Designing a minibinder for a Bartonella DjlA domain protein

A helical phenylalanine, with a tyrosine and acidic side chains nearby, marks the site on the target, a Bartonella co-chaperone DjlA N-terminal domain-containing protein. All structures and binding effects here are computed, not measured.

Target sequence: MFEGIANYFSRHNAVRKVAEDPATAAELLLLIHLGFADGEHSARETAVFSQIAEEQFNIPHEALPEVIKYLYDFGYETTTGQAAALFADMAPERRISLIENLMAIAAADRHIDADEVALIQRIAAILGVTPEEVVAARRRSV

Starting 80-residue binder: SMPTLLDFLGEYPPADHLPAIARYVRRYGRAGRFALRFQAFIVRKGFEHIFAGDPRLARLMRAFARTYEAHRDEIEALAR

Backbone model:
Amino acid sequence: MFEGIANYFSRHNAVRKVAEDPATAAELLLLIHLGFADGEHSARETAVFSQIAEEQFNIPHEALPEVIKYLYDFGYETTTGQAAALFADMAPERRISLIENLMAIAAADRHIDADEVALIQRIAAILGVTPEEVVAARRRSV
Amino acid sequence: SMPTLLDFLGEYPPADHLPAIARYVRRYGRAGRFALRFQAFIVRKGFEHIFAGDPRLARLMRAFARTYEAHRDEIEALAR
């Protein structure tokens, strides 16, 4: 009984926190764009996304379905370029961390296809991350 | 660090919110435009349930929603 009420408030509080933090919203949106391309996603990709959201962004597990729904819907109104551009002025470590998370999603099925590589390369170009930094991030993810 | 759009607008009376939004976008660039796009999206999606627990933010969000509806085309242009 009380667990259902607590989950309700936890879910809505998490959505509000994401709505108030554009950097968190933009990163999670980019991860959704990569992992949910063509409306397809795997259980492995969903698990990697959930781990990132919970561990790095403190989003409660029970809130993830609603957060994903909001960001997926917002994704129809926002380009990859618009979301990625927000990070161009951030510290290099933050930009590299984003690339590492994208590569973790892409590597979840132990297979990274050309469309995923191209998308990650496009995001890296927007962020000004060098080919050497991308290679370093890729090796840590594999 | 960059304030949230709602906290920024809280420094202005509602009658001044449209020029304040333009000032926010000018000051914070791409991050400001992204924040504005998302707040506008939240207005269209429906927001009362996610702000209900915070009367101050709910009041600011309602004021933003009124400004957005009155100046939709201009705010959408700023958010581009």

Each mutant is compared with the parent, the best design so far. Replacements are always in the binder, and residues written like F74 are the target's unless marked as the binder's.

Q: The isoleucine at position 50, in helix 4, lies against V15 and R16. What does I to Q do there?

A: It is predicted to destabilize the complex. Glutamine keeps V15 but loses R16, suggesting that a nonpolar side chain fits this patch better.

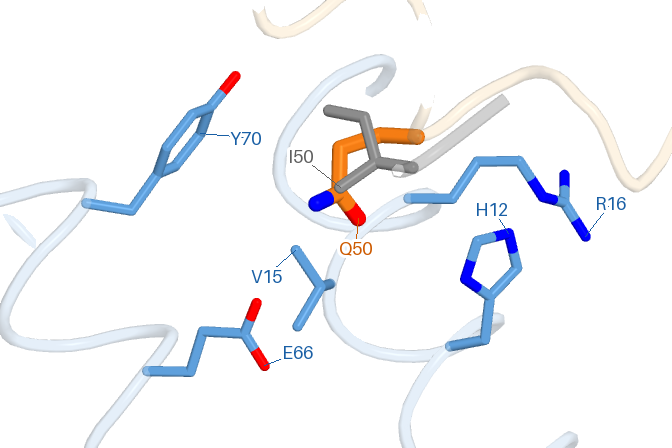
I to Q at position 50, with the old side chain gray, the new one orange, and target residues including V15 and R16 blue. Throughout, dashed lines are the polar contacts of just the one model drawn; the description keeps to bonds found in a majority of the models.

Q: Position 47, also in helix 4, makes no lasting target contact. How does F to R fare there?

A: This mutant outperforms in silico and becomes the parent. Arginine rests on Y70 and forms a salt bridge with D73, which probably outweighs the nearby positive charge of K69.

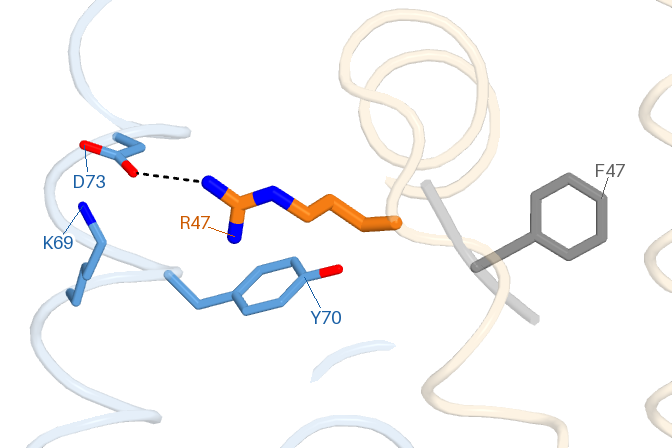
F to R at position 47, beside K69, Y70 and D73.

Q: In helix 3, the ring at position 38 contacts A19, A25, L71 and F74. What follows from F to H?

A: The predicted loss is large, and the binder cannot be placed reliably. Histidine may give up nonpolar packing without forming useful hydrogen bonds in return.

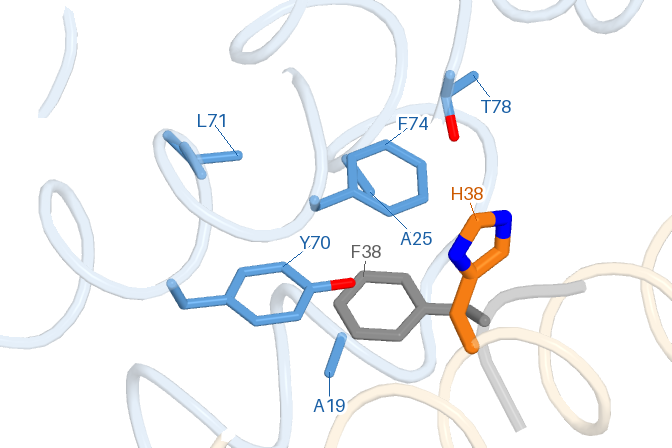
F to H at position 38, among A19, A25, L71 and F74.

Q: What about R to D at position 30 with H to Y at position 49? The helix 3 arginine touches A85 and pairs with D89, while the helix 4 histidine meets H12.

A: Together they underperform badly in silico. Aspartate only grazes A85 and L86, while tyrosine keeps H12 and adds a backbone hydrogen bond to it. The lost salt bridge is a plausible cause, though neither replacement is tested alone.

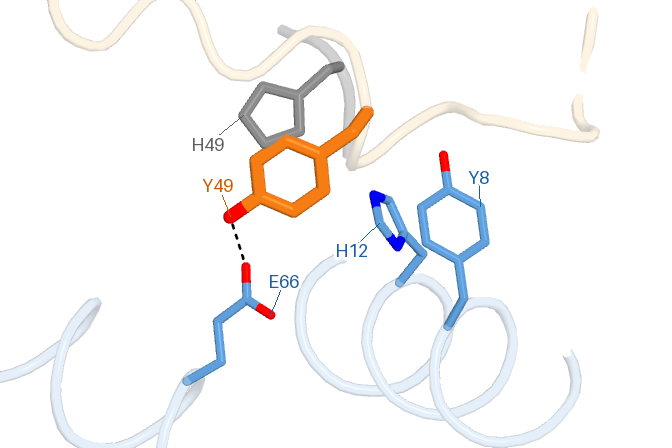
H to Y at position 49, near Y8 and H12.

Q: How does F to Q at position 38 fare with A to E at position 52? The phenylalanine touches A19, A25, L71 and F74, and the helix 4 alanine has no stable partner.

A: The pair brings a large predicted gain, and both replacements join the parent. Glutamine stays against A19 and F74 and hydrogen bonds to Y70 and the backbone of V18 and A19. Binder Q39 also bonds to the A19 backbone, while the glutamate merely brushes Y8. The new polar network seems the likelier cause, but the two effects are not separated.

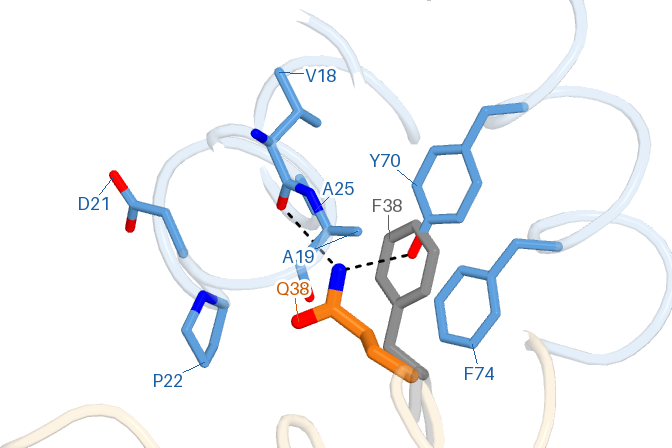
F to Q at position 38, with V18, A19, Y70 and F74.

Q: Position 41, in helix 3, lies across Y70, D73, F74 and E77. What does F to Y change?

A: It is predicted to destabilize the complex strongly. Tyrosine loses Y70 and keeps the rest, and some contacts appear elsewhere. Its hydroxyl may be hard to accommodate beside the acidic residues.

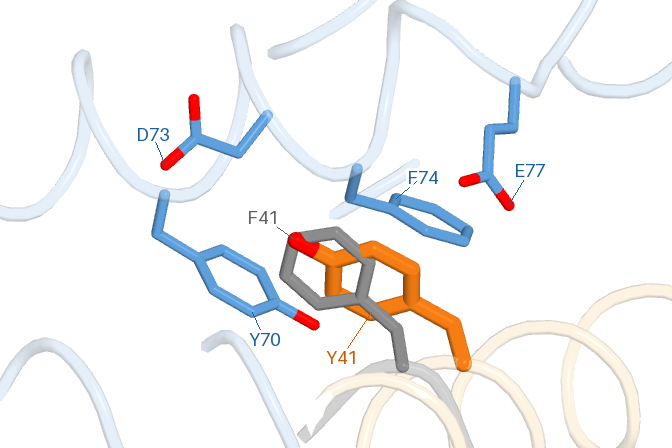
F to Y at position 41, facing Y70, D73, F74 and E77.

Q: The leucine at position 57, in helix 5, leans on R16. What comes of L to E?

A: Predicted stability is about the same, and the parent stays. Glutamate still touches R16 but sits near E20, so attraction and repulsion may cancel.

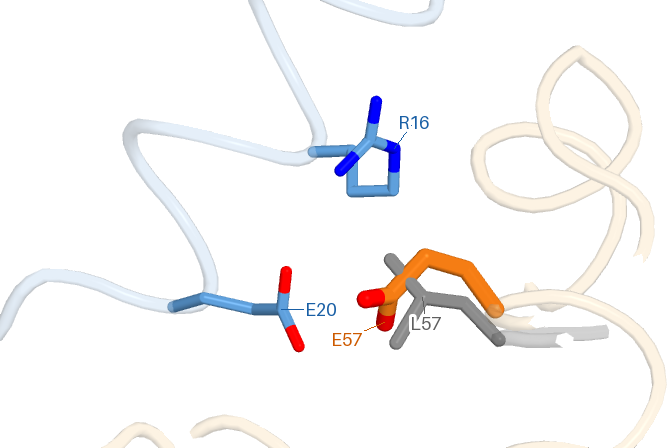
L to E at position 57, beside R16 and E20.

Q: A loop threonine at position 4 touches E20. How does T to V fare?

A: A large predicted loss follows. Valine loses E20, the binder shifts, and binder L57 leaves R16. The side chains are similar in size, so threonine's hydroxyl may be what suits this acidic spot.

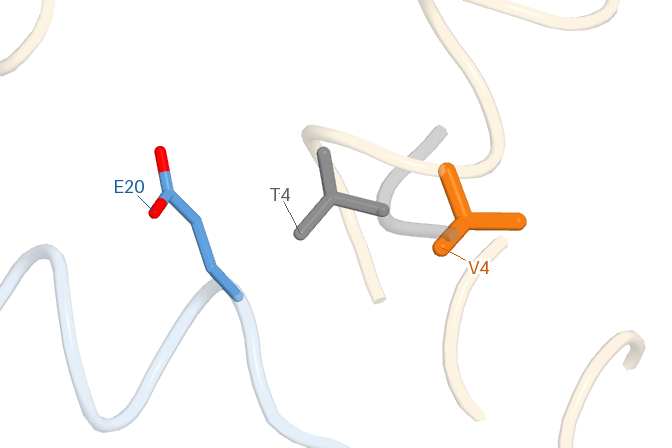
T to V at position 4, near E20.

Q: The glutamine at position 38 hydrogen bonds to V18, A19 and Y70. What does Q to N do?

A: The mutant underperforms by a wide margin in silico. Asparagine keeps the Y70 bond, but the backbone bonds to V18 and A19 vanish, including that from binder Q39. One methylene shorter, it probably cannot span the gap.

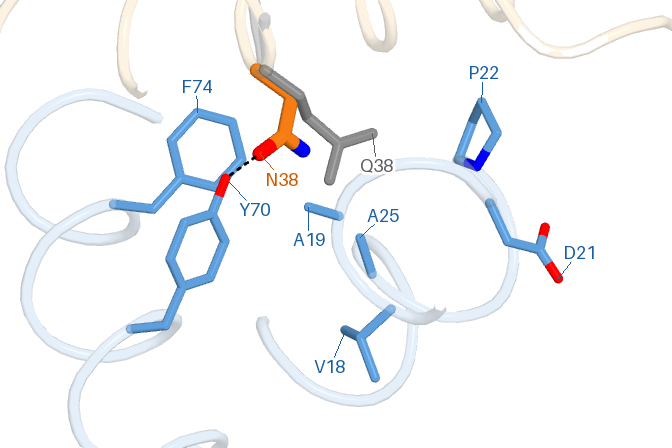
Q to N at position 38, with V18, A19 and Y70.

Q: Position 34, in helix 3, nestles among P22, A26, F74, A83 and L86. What happens with F to Y?

A: The result is a large predicted loss. Tyrosine bonds to the A26 backbone but loses L86, and the bonds from binder Q38 to V18 and binder Q39 to A19 disappear. Making room for the hydroxyl may displace the helix.

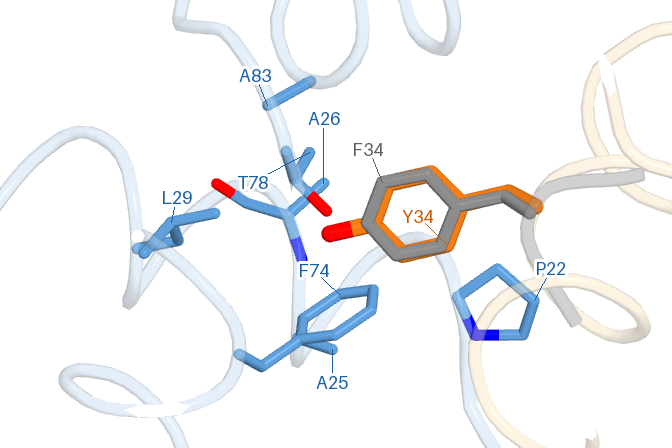
F to Y at position 34, among P22, A26, F74 and A83.

Q: What about R to L at position 47 with I to A at position 50? The arginine pairs with D73, and the isoleucine covers V15 and R16.

A: The combination underperforms in silico. Leucine touches Y70 but cannot form the salt bridge, alanine loses V15, and the backbone bonding around V18 and A19 thins. Either replacement could be responsible.

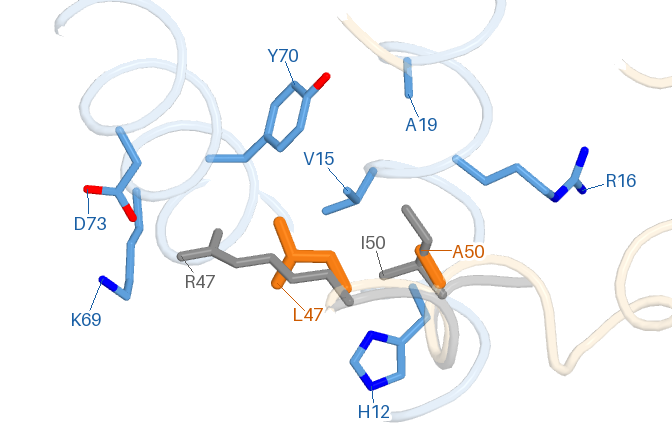
R to L at position 47 and I to A at position 50, with V15, R16, Y70 and D73.

Q: How does Q to V at position 38 fare with R to A at position 44? The glutamine bonds to V18, A19 and Y70, and the helix 3 arginine pairs with E77.

A: They are predicted to destabilize the complex greatly. Valine touches A19 and F74 without hydrogen bonding, and alanine has no lasting contact. Both missing polar links probably contribute.

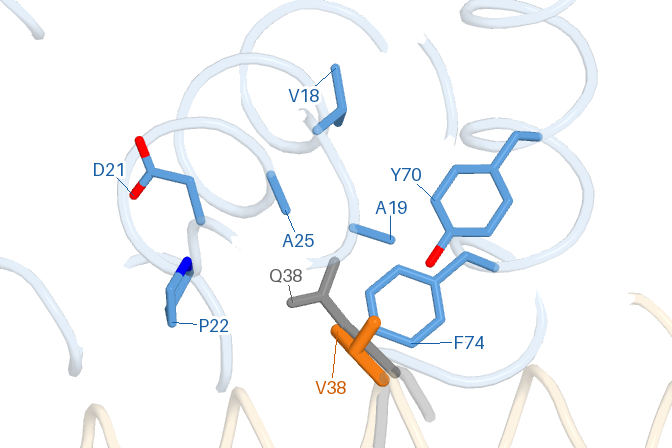
Q to V at position 38, near A19, Y70 and F74.

Q: What follows from T to V at position 4 with F to V at position 34? The threonine meets E20, and the phenylalanine fills the pocket between P22 and L86.

A: The predicted loss is large, with no dependable binding arrangement. Valine may underfill the pocket, but the position 4 replacement is already costly alone.

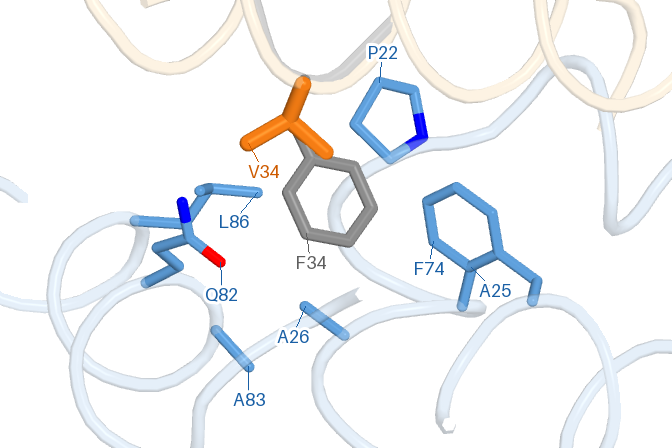
F to V at position 34, overlaid on the parent's pose, among P22, F74 and L86.

Q: What about Q to M at position 38 with R to K at position 44? The parent's residues bond to V18, A19 and Y70, and to E77, respectively.

A: This mutant shows a predicted loss. Lysine preserves the salt bridge, although binder K45 loses its own to E77. Methionine contacts A19, A25, Y70 and F74, packing that may only partly repay the missing hydrogen bonds.

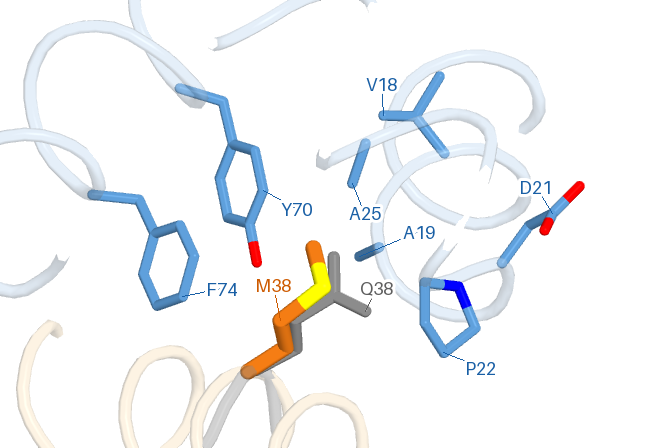
Q to M at position 38, with A19, A25, Y70 and F74.

Q: How does F to Y at position 34 fare with F to V at position 51? The first ring occupies the pocket by P22 and L86, and the second, in helix 4, rests on R16 and E20.

A: The pair underperforms severely in silico. No trustworthy placement emerges, so contacts cannot explain the result, though this tyrosine alone also gives a large predicted loss.

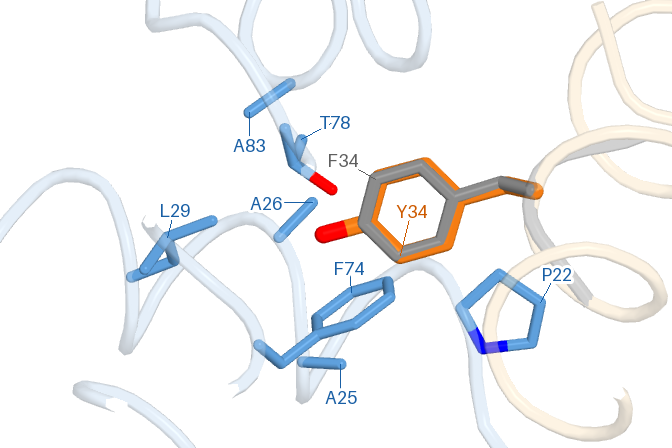
F to Y at position 34, beside P22, A26 and F74.

Q: What comes of Q to G at position 38 with E to I at position 52? The glutamine links V18, A19 and Y70, while the glutamate skims Y8.

A: A large predicted loss results. Glycine hardly reaches Y70 and F74, and isoleucine settles against F9. Losing the glutamine network is the likelier cause, and glycine may also loosen helix 3.

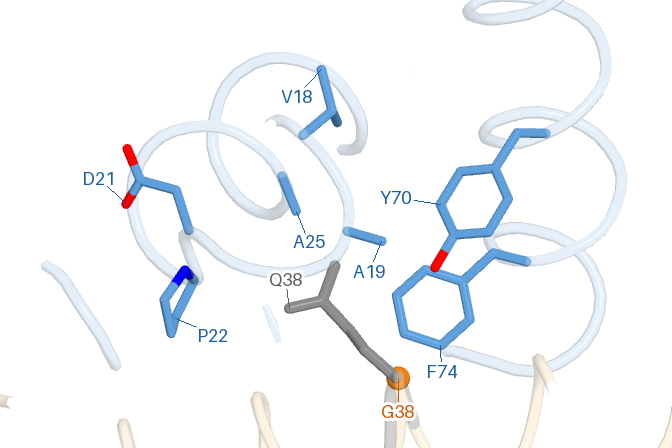
Q to G at position 38, near V18, A19, Y70 and F74.

The best design carries F to R at position 47, F to Q at position 38 and A to E at position 52, and it far outperforms the start in silico.

Final sequence: SMPTLLDFLGEYPPADHLPAIARYVRRYGRAGRFALRQQAFIVRKGREHIFEGDPRLARLMRAFARTYEAHRDEIEALAR

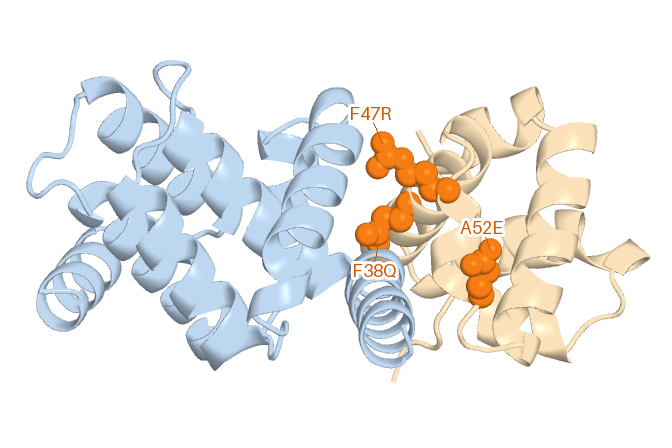
The final complex, with the target pale blue, the binder pale orange, and side chains that differ from the start as orange spheres.

The predictions favor an interface built on binder helix 3, with phenylalanines at positions 34 and 41 against F74 and a glutamine at 38 long enough to join Y70 to the backbone of V18 and A19. Around this core, they favor arginine at 47 facing D73, isoleucine at 50 over V15 and R16, and threonine at 4 beside E20. Positive charges at 30 and 44, facing D89 and E77, also look useful, though that evidence comes only from paired replacements. Position 57 tolerates glutamate. The predictions argue against adding hydroxyls to the core rings, shortening the glutamine or removing its amide, and giving up the surrounding salt bridges.